Substitutions in a minibinder against a RelE/ParE family toxin

The target was a bacterial RelE/ParE family toxin from a type II toxin-antitoxin system. Its site spanned strand residues including F60, S62, Y69, F82 and K86, loops carrying L53, P54 and G65, and a helix bearing R120 and K121.

Target sequence: MIDTGQIYKGRKHAIHGLVVNGKCRIIDFIEGLEEPDKKKVIALLKRTADLGLPKNTEKFKSLKGSGLYEFKSYQVRILCFFDREKVIILTHGFIKKRDKTPKREITKAEKLMREYSVWRKKE

The 71-residue starting binder, which served as the first template: MDIKLELIFEERGDPDTFVFDAEYEGQSFFAEAYFKDGKVTARADLFKYDHPDYEELKKKIIEKGKEVRKQ

A model of the two together, with the target as the first chain:
């Protein structure tokens, strides 16, 4: 069972998290962050919802050829894709240990995006 | 076709990626153009994925992407 849950509704965008089998993985991830990291992530997402996509590639970048994008806040990474009505869908987050996003995280987000697309077509 | 496309994000460096704030017939959505290895692809993140104008919208997004890319 795949669904979405609204995290922020701002002036420019709504930010949603994927809900898989009744659990919103990205919310659990954010709630588990240490307070300084949590505050910075929340500020980044809220600012994005109100003001639009960050233009700084230190905060937001394309994951080339995948249809996925990445929010960056210090060592925190959050993968996402775009949906209808200018909604941004967050798949999951992770703590980055290396400069490059691990292939396994990209593959996970791609699978989730495909599953979401299938669910949307049934709608 | 009357589509409004405003560039809101770009990342250059093979591949080049452009994201637009798009409006078409009262609908607002993200539109994306992606250029890699001499190939171009595009998508429109519309409410209905089987929109009858979808292929023409993609062509317009590609045209806008090429225009922006020259700058």
């Amino acid at each position: 069972m795949i669904d979405t849950g609204q995290i922020y509704k701002g002036r420019k965008h709504a930010i949603h998290g994927l809900v898989v089998n009744g659990k919103c993985r990205i919310i659990d991830f954010i709630e588990g962050l240490e307070e300084p990291d949590k505050k910075k992530v929340i500020a980044l997402l809220k600012r994005t919802a109100d003001l639009g996509l960050p233009k700084n590639t230190e905060k937001f970048k394309s994951l080339k050829g995948s249809g996925l994008y990445e929010f960056k806040s210090y060592q925190v990474r959050i993968l996402c894709f775009f949906d209808r009505e200018k909604v941004i869908i967050l798949t999951h987050g992770f703590i980055k240990k290396r400069d490059k996003t691990p292939k396994r995280e990209i593959t996970k987000a791609e699978k989730l995006m495909r599953e979401y697309s299938v669910w949307r077509k049934k709608e | 076709m009357d589509i409004k496309l405003e560039l809101i994000f770009e990342e250059r460096g093979d591949p080049d990626t452009f994201v637009f704030d798009a409006e078409y017939e009262g609908q607002s959505f993200f539109a994306e153009a992606y250029f890699k290895d001499g190939k171009v692809t595009a998508r429109a993140d519309l409410f209905k994925y089987d929109h009858p104008d979808y292929e023409e919208l993609k062509k317009k997004i590609i045209e806008k992407g090429k225009e922006v890319r020259k700058q």

All structures and binding effects described here were predicted by computation, not measured in a laboratory.

The first candidate, F47M, scored level with the template. Methionine lay against target R84 just as the loop phenylalanine had, so the aromatic ring seemed dispensable.

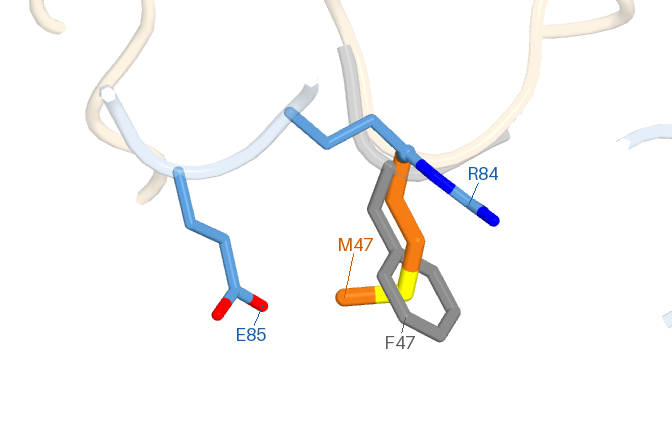
F47M near target R84 and E85, with the old side chain gray, the new one orange and target residues blue. Dashes in these pictures mark polar contacts in a single prediction; the text follows the consensus of the predictions, so the two can differ.

F9Y+E32R+Y49E ranked lower, and no reliable binding mode emerged. In the template, F9 on strand 1 had packed against target L53, F60 and K61, E32 on strand 3 had hydrogen-bonded to target Y69, and loop residue Y49 had grazed target D83. Reversing the charge at 32 on a lysine-rich surface was a plausible cause, though any of the three could have contributed.

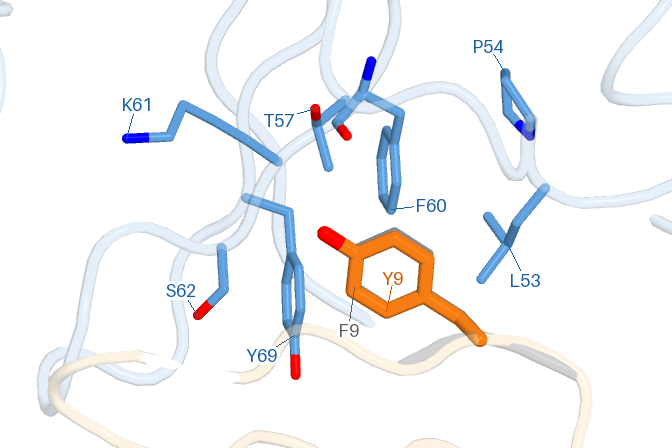
F9Y among target L53, F60 and K61.

D14Q+F47W+Y49W left the ranking essentially unchanged. Among these loop residues, Q14 still only brushed target K64, W47 kept the contact with target R84, and W49 found no steady partner. The larger rings bought no apparent advantage.

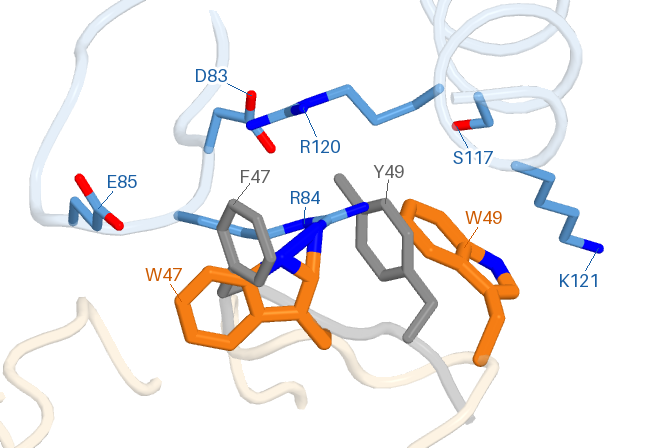
F47W and Y49W near target D83, R84 and R120.

The calculation disfavored V19S+F29Y, which could not be placed with confidence. V19, on strand 2, had rested on target Y69 and F82, whereas F29, on strand 3, had hardly reached target K86. Putting a small polar serine against two aromatic rings was the likelier problem, but it was not tested alone.

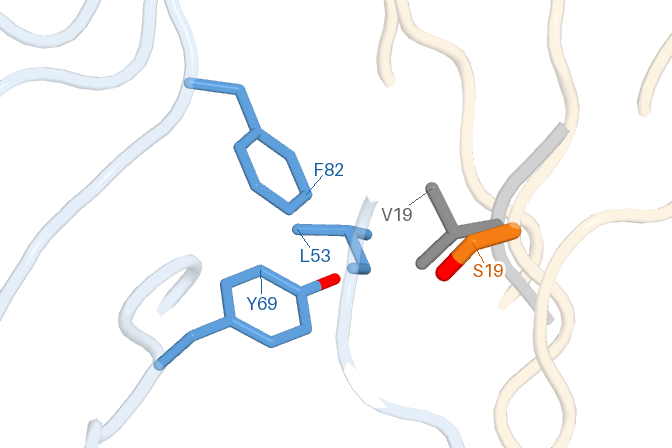
V19S beside target L53, Y69 and F82.

E11T scored below the template and left the binding mode uncertain. The strand 1 glutamate had packed against target T57 and hydrogen-bonded to the backbone of target S62. Threonine was probably too short to reach that backbone, and it also lacked the charge.

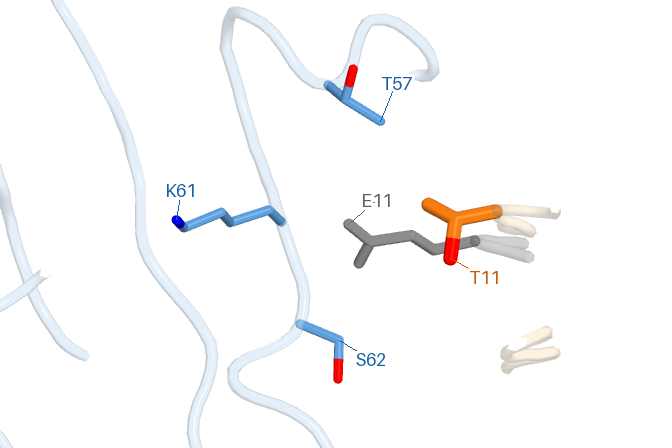
E11T near target T57, K61 and S62.

F47G ranked higher and became the template. Glycine gave up the packing against target R84, only skimming D83, R84 and R120, while binder F30 gained contact with target L53. Since methionine and tryptophan had made no difference here, removing the side chain, or freeing the loop backbone, may have let the binder settle more comfortably.

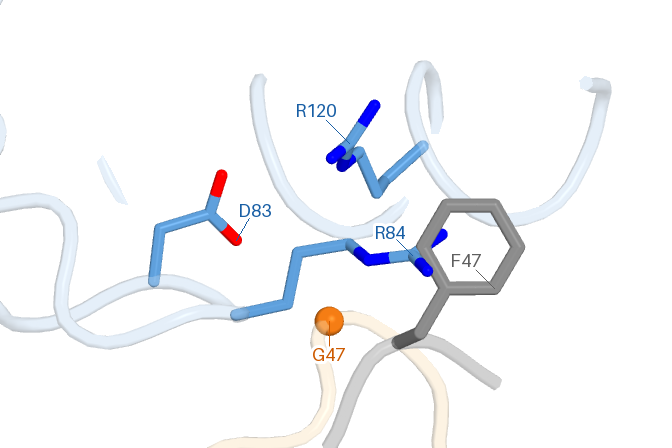
F47G near target D83, R84 and R120.

D45A scored above that template and was carried forward. This loop position packed against target F82 both before and after. The gain presumably came from replacing a carboxylate, which is costly to shield from water, with a methyl group better suited to an aromatic neighbor.

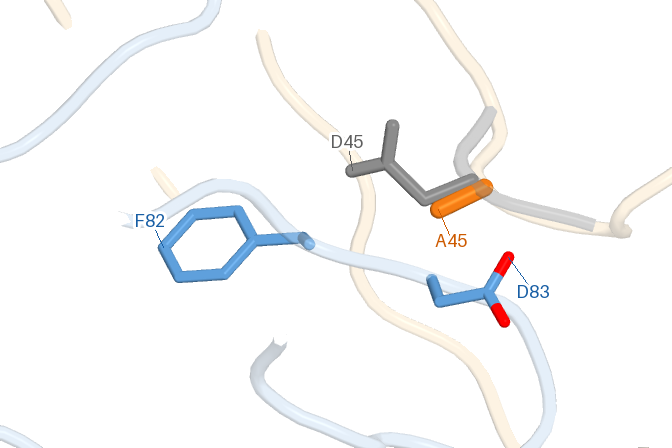
D45A beside target F82 and D83.

I8V+P15A+V19I ranked far higher, and all three substitutions were kept. I19 retained target Y69 and F82 and also reached L53, consistent with an extra carbon filling out a hydrophobic patch. V8, on strand 1, lost its own contact with L53 but kept a backbone hydrogen bond to target K55, and loop residue A15 let go of target K64. Elsewhere, binder R43 gained a hydrogen bond to the target G65 backbone and packed on G67, binder F9 met target T57, and binder F30 left target I88. The credit could not be assigned to any one substitution.

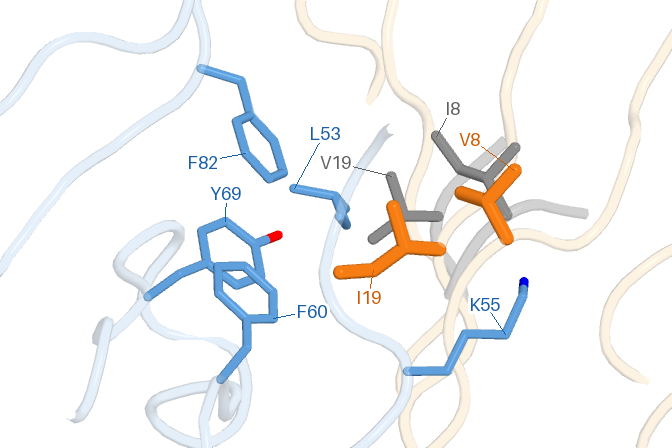
V19I and I8V with target L53, K55, Y69 and F82.

With L7Q the score hardly moved, and the template stayed. The strand 1 leucine had lacked a steady partner, while glutamine hydrogen-bonded to the target P54 backbone and lay against K55. Binder E6 also engaged K55, but V8 lost its bond there, and binder E11 and T17 lost packing on target T57 and S62. The gains and losses apparently cancelled.

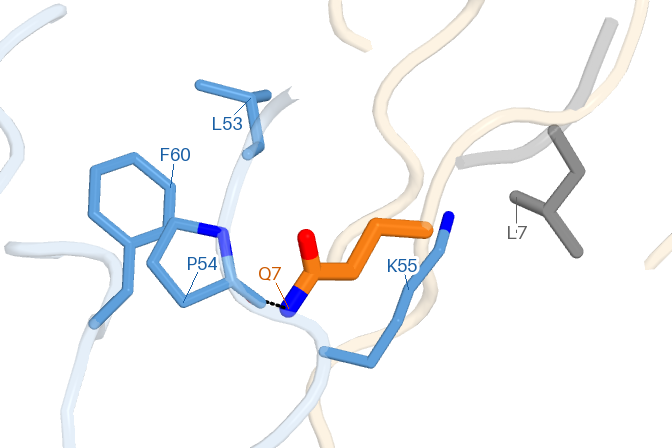
L7Q near target P54 and K55.

D21E+L46Q likewise ranked alongside the template. The longer acid on strand 2 kept the salt bridge to target K86 and added one to K12, while loop position 46 stayed at the fringe of target R84. Exposed salt bridges compete with water, which may explain why another brought no clear gain.

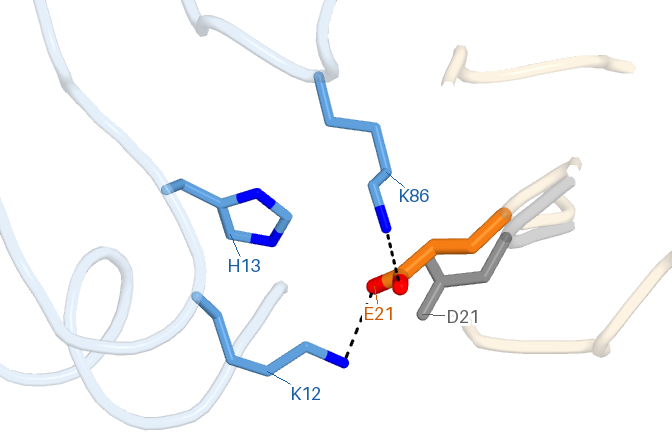
D21E with target K12, H13 and K86.

R43D scored far below the template, with no dependable placement on the toxin. Arginine had reached from strand 4 to hydrogen-bond with the target G65 backbone and lie over G67. Aspartate is much shorter and cannot donate that bond, which probably mattered more than the toxin's overall positive charge.

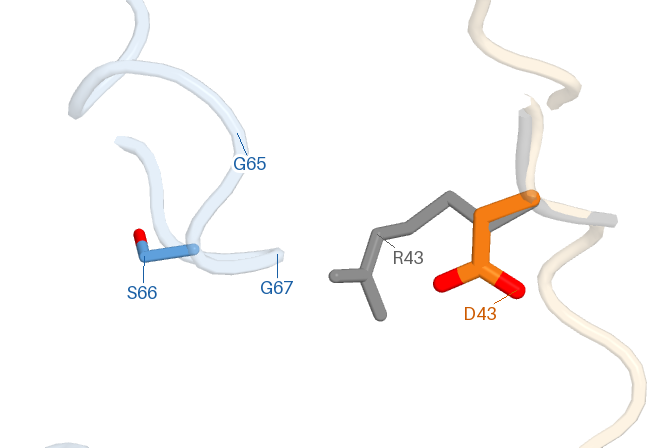
R43D beside target G65, S66 and G67.

D14E made no appreciable difference to the ranking. Neither acid held a steady contact from this loop, so the added length had little to act on.

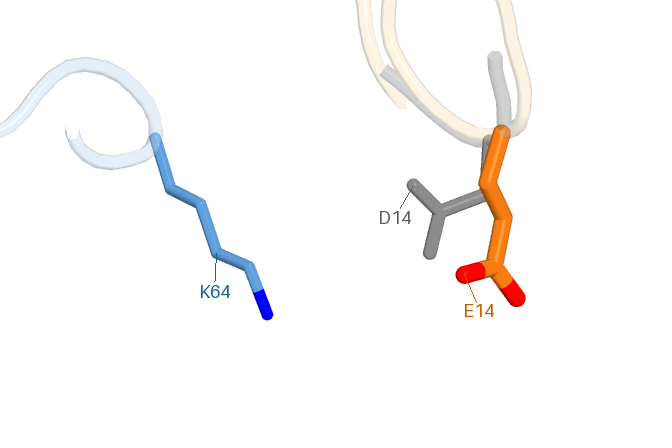
D14E near target K64.

E32V was disfavored by the calculation. Valine touched target F82 but gave up the glutamate's hydrogen bond and packing with target Y69, and binder R43 lost its hold on target G65 and G67. The glutamate may therefore have both paired with the tyrosine hydroxyl and helped position the arginine.

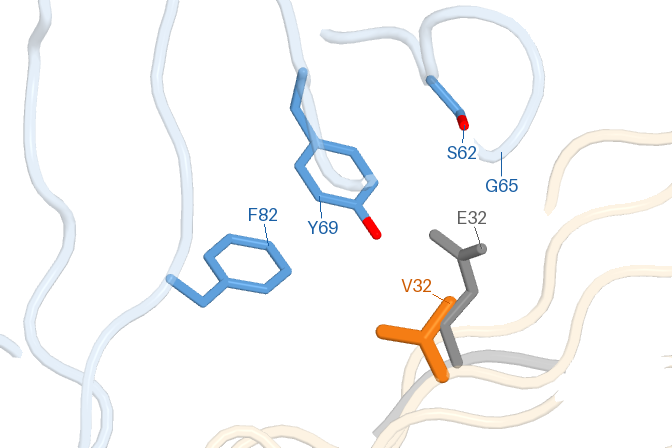
E32V among target G65, Y69 and F82.

L7A+L46K ranked far lower. Position 7 had no steady target contact before or after, and position 46 still only grazed target R84; binder E32 lost packing on target Y69, while binder A45 gained target D83. These small shifts did not explain so large a drop. Lysine near R84 might have been repelled, or the smaller alanine might have weakened the binder's fold.

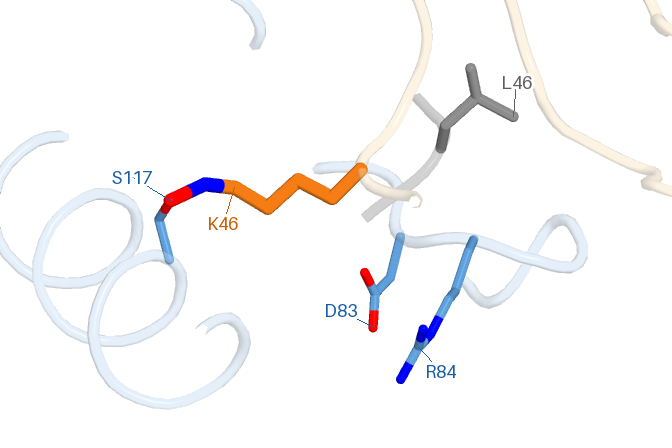
L46K near target D83, R84 and S117.

F9H+T17V+Q27E scored about the same as the template and was not kept. Histidine held on to target F60 and exchanged contact with T57 for a hydrogen bond to the P54 backbone. V17, on strand 2, added target K64 to its contact with S62, and position 27, on strand 3, remained barely within reach of target E85. Binder E11 gained packing on target K61 and S62, but V8 lost its bond to target K55 and I19 lost target F82.

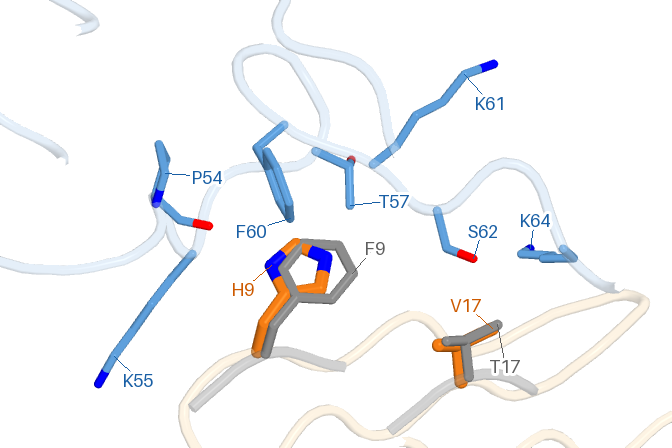
F9H and T17V with target P54, F60, S62 and K64.

F9H+K48A was favored by the calculation and became the template. H9 made the same contacts as in the preceding candidate, with the same shifts at binder positions 8, 11 and 19. The new feature was loop residue A48, which packed against target R120 and K121 where lysine had made no steady contact. Removing a positive charge plausibly let the loop approach this basic helix. That pointed toward K48A, although it was never tested alone, and T17V or Q27E could have masked a benefit from histidine.

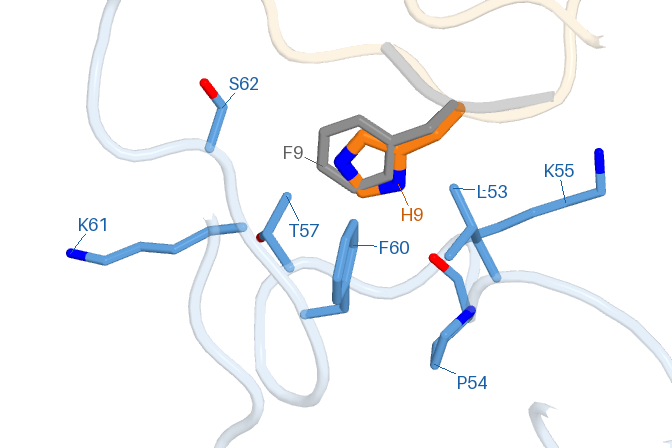
F9H near target P54, T57 and F60.

H51L scored below the template. Neither side chain at this loop position held a steady contact with the toxin, and binder L46 actually gained packing on target Y116 and S117, so the contacts offered no explanation.

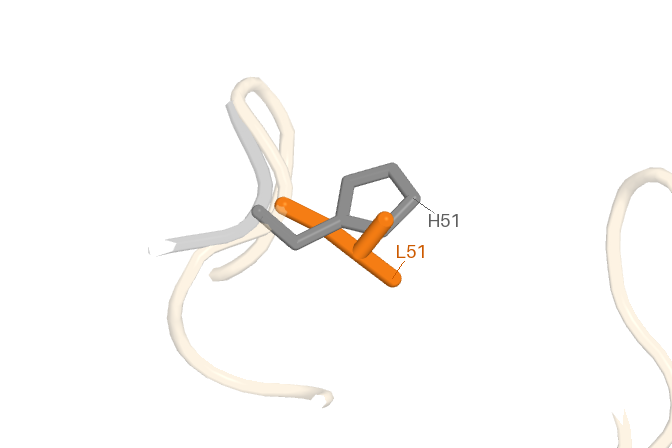
H51L, with no target residue close enough to be drawn.

The best design overall was therefore I8V+F9H+P15A+V19I+D45A+F47G+K48A, which ranked far above the start and had a confidently predicted interface.

Final sequence: MDIKLELVHEERGDADTFIFDAEYEGQSFFAEAYFKDGKVTARAALGAYDHPDYEELKKKIIEKGKEVRKQ

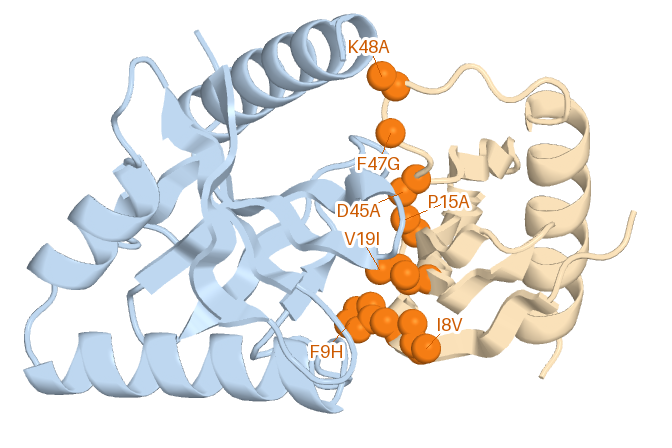
The final complex, with the target pale blue, the binder pale orange and side chains that differed from the start as orange spheres.

The predictions favored a binder with a nonpolar center and well-placed hydrogen bonds around it. At the center, binder I19, F30 and A45 together covered target L53, Y69 and F82. Around them, the calculation preferred glutamate at 11 for the target S62 backbone, glutamate at 32 for target Y69, and arginine at 43 for the target G65 backbone; the shorter replacement tried at each ranked lower. Phenylalanine or histidine at binder position 9 could rest on target F60, and either acid at 21 could pair with target K86.

In the loop facing target F82, R84, R120 and K121, the predictions favored small, uncharged residues: alanine at binder positions 45 and 48 and glycine at 47. They argued against an acid at 45 or 43 and against leucine at 51. Less certainly, because those substitutions came in combinations, they also argued against serine at 19, arginine at 32, and lysine at 46 or 48.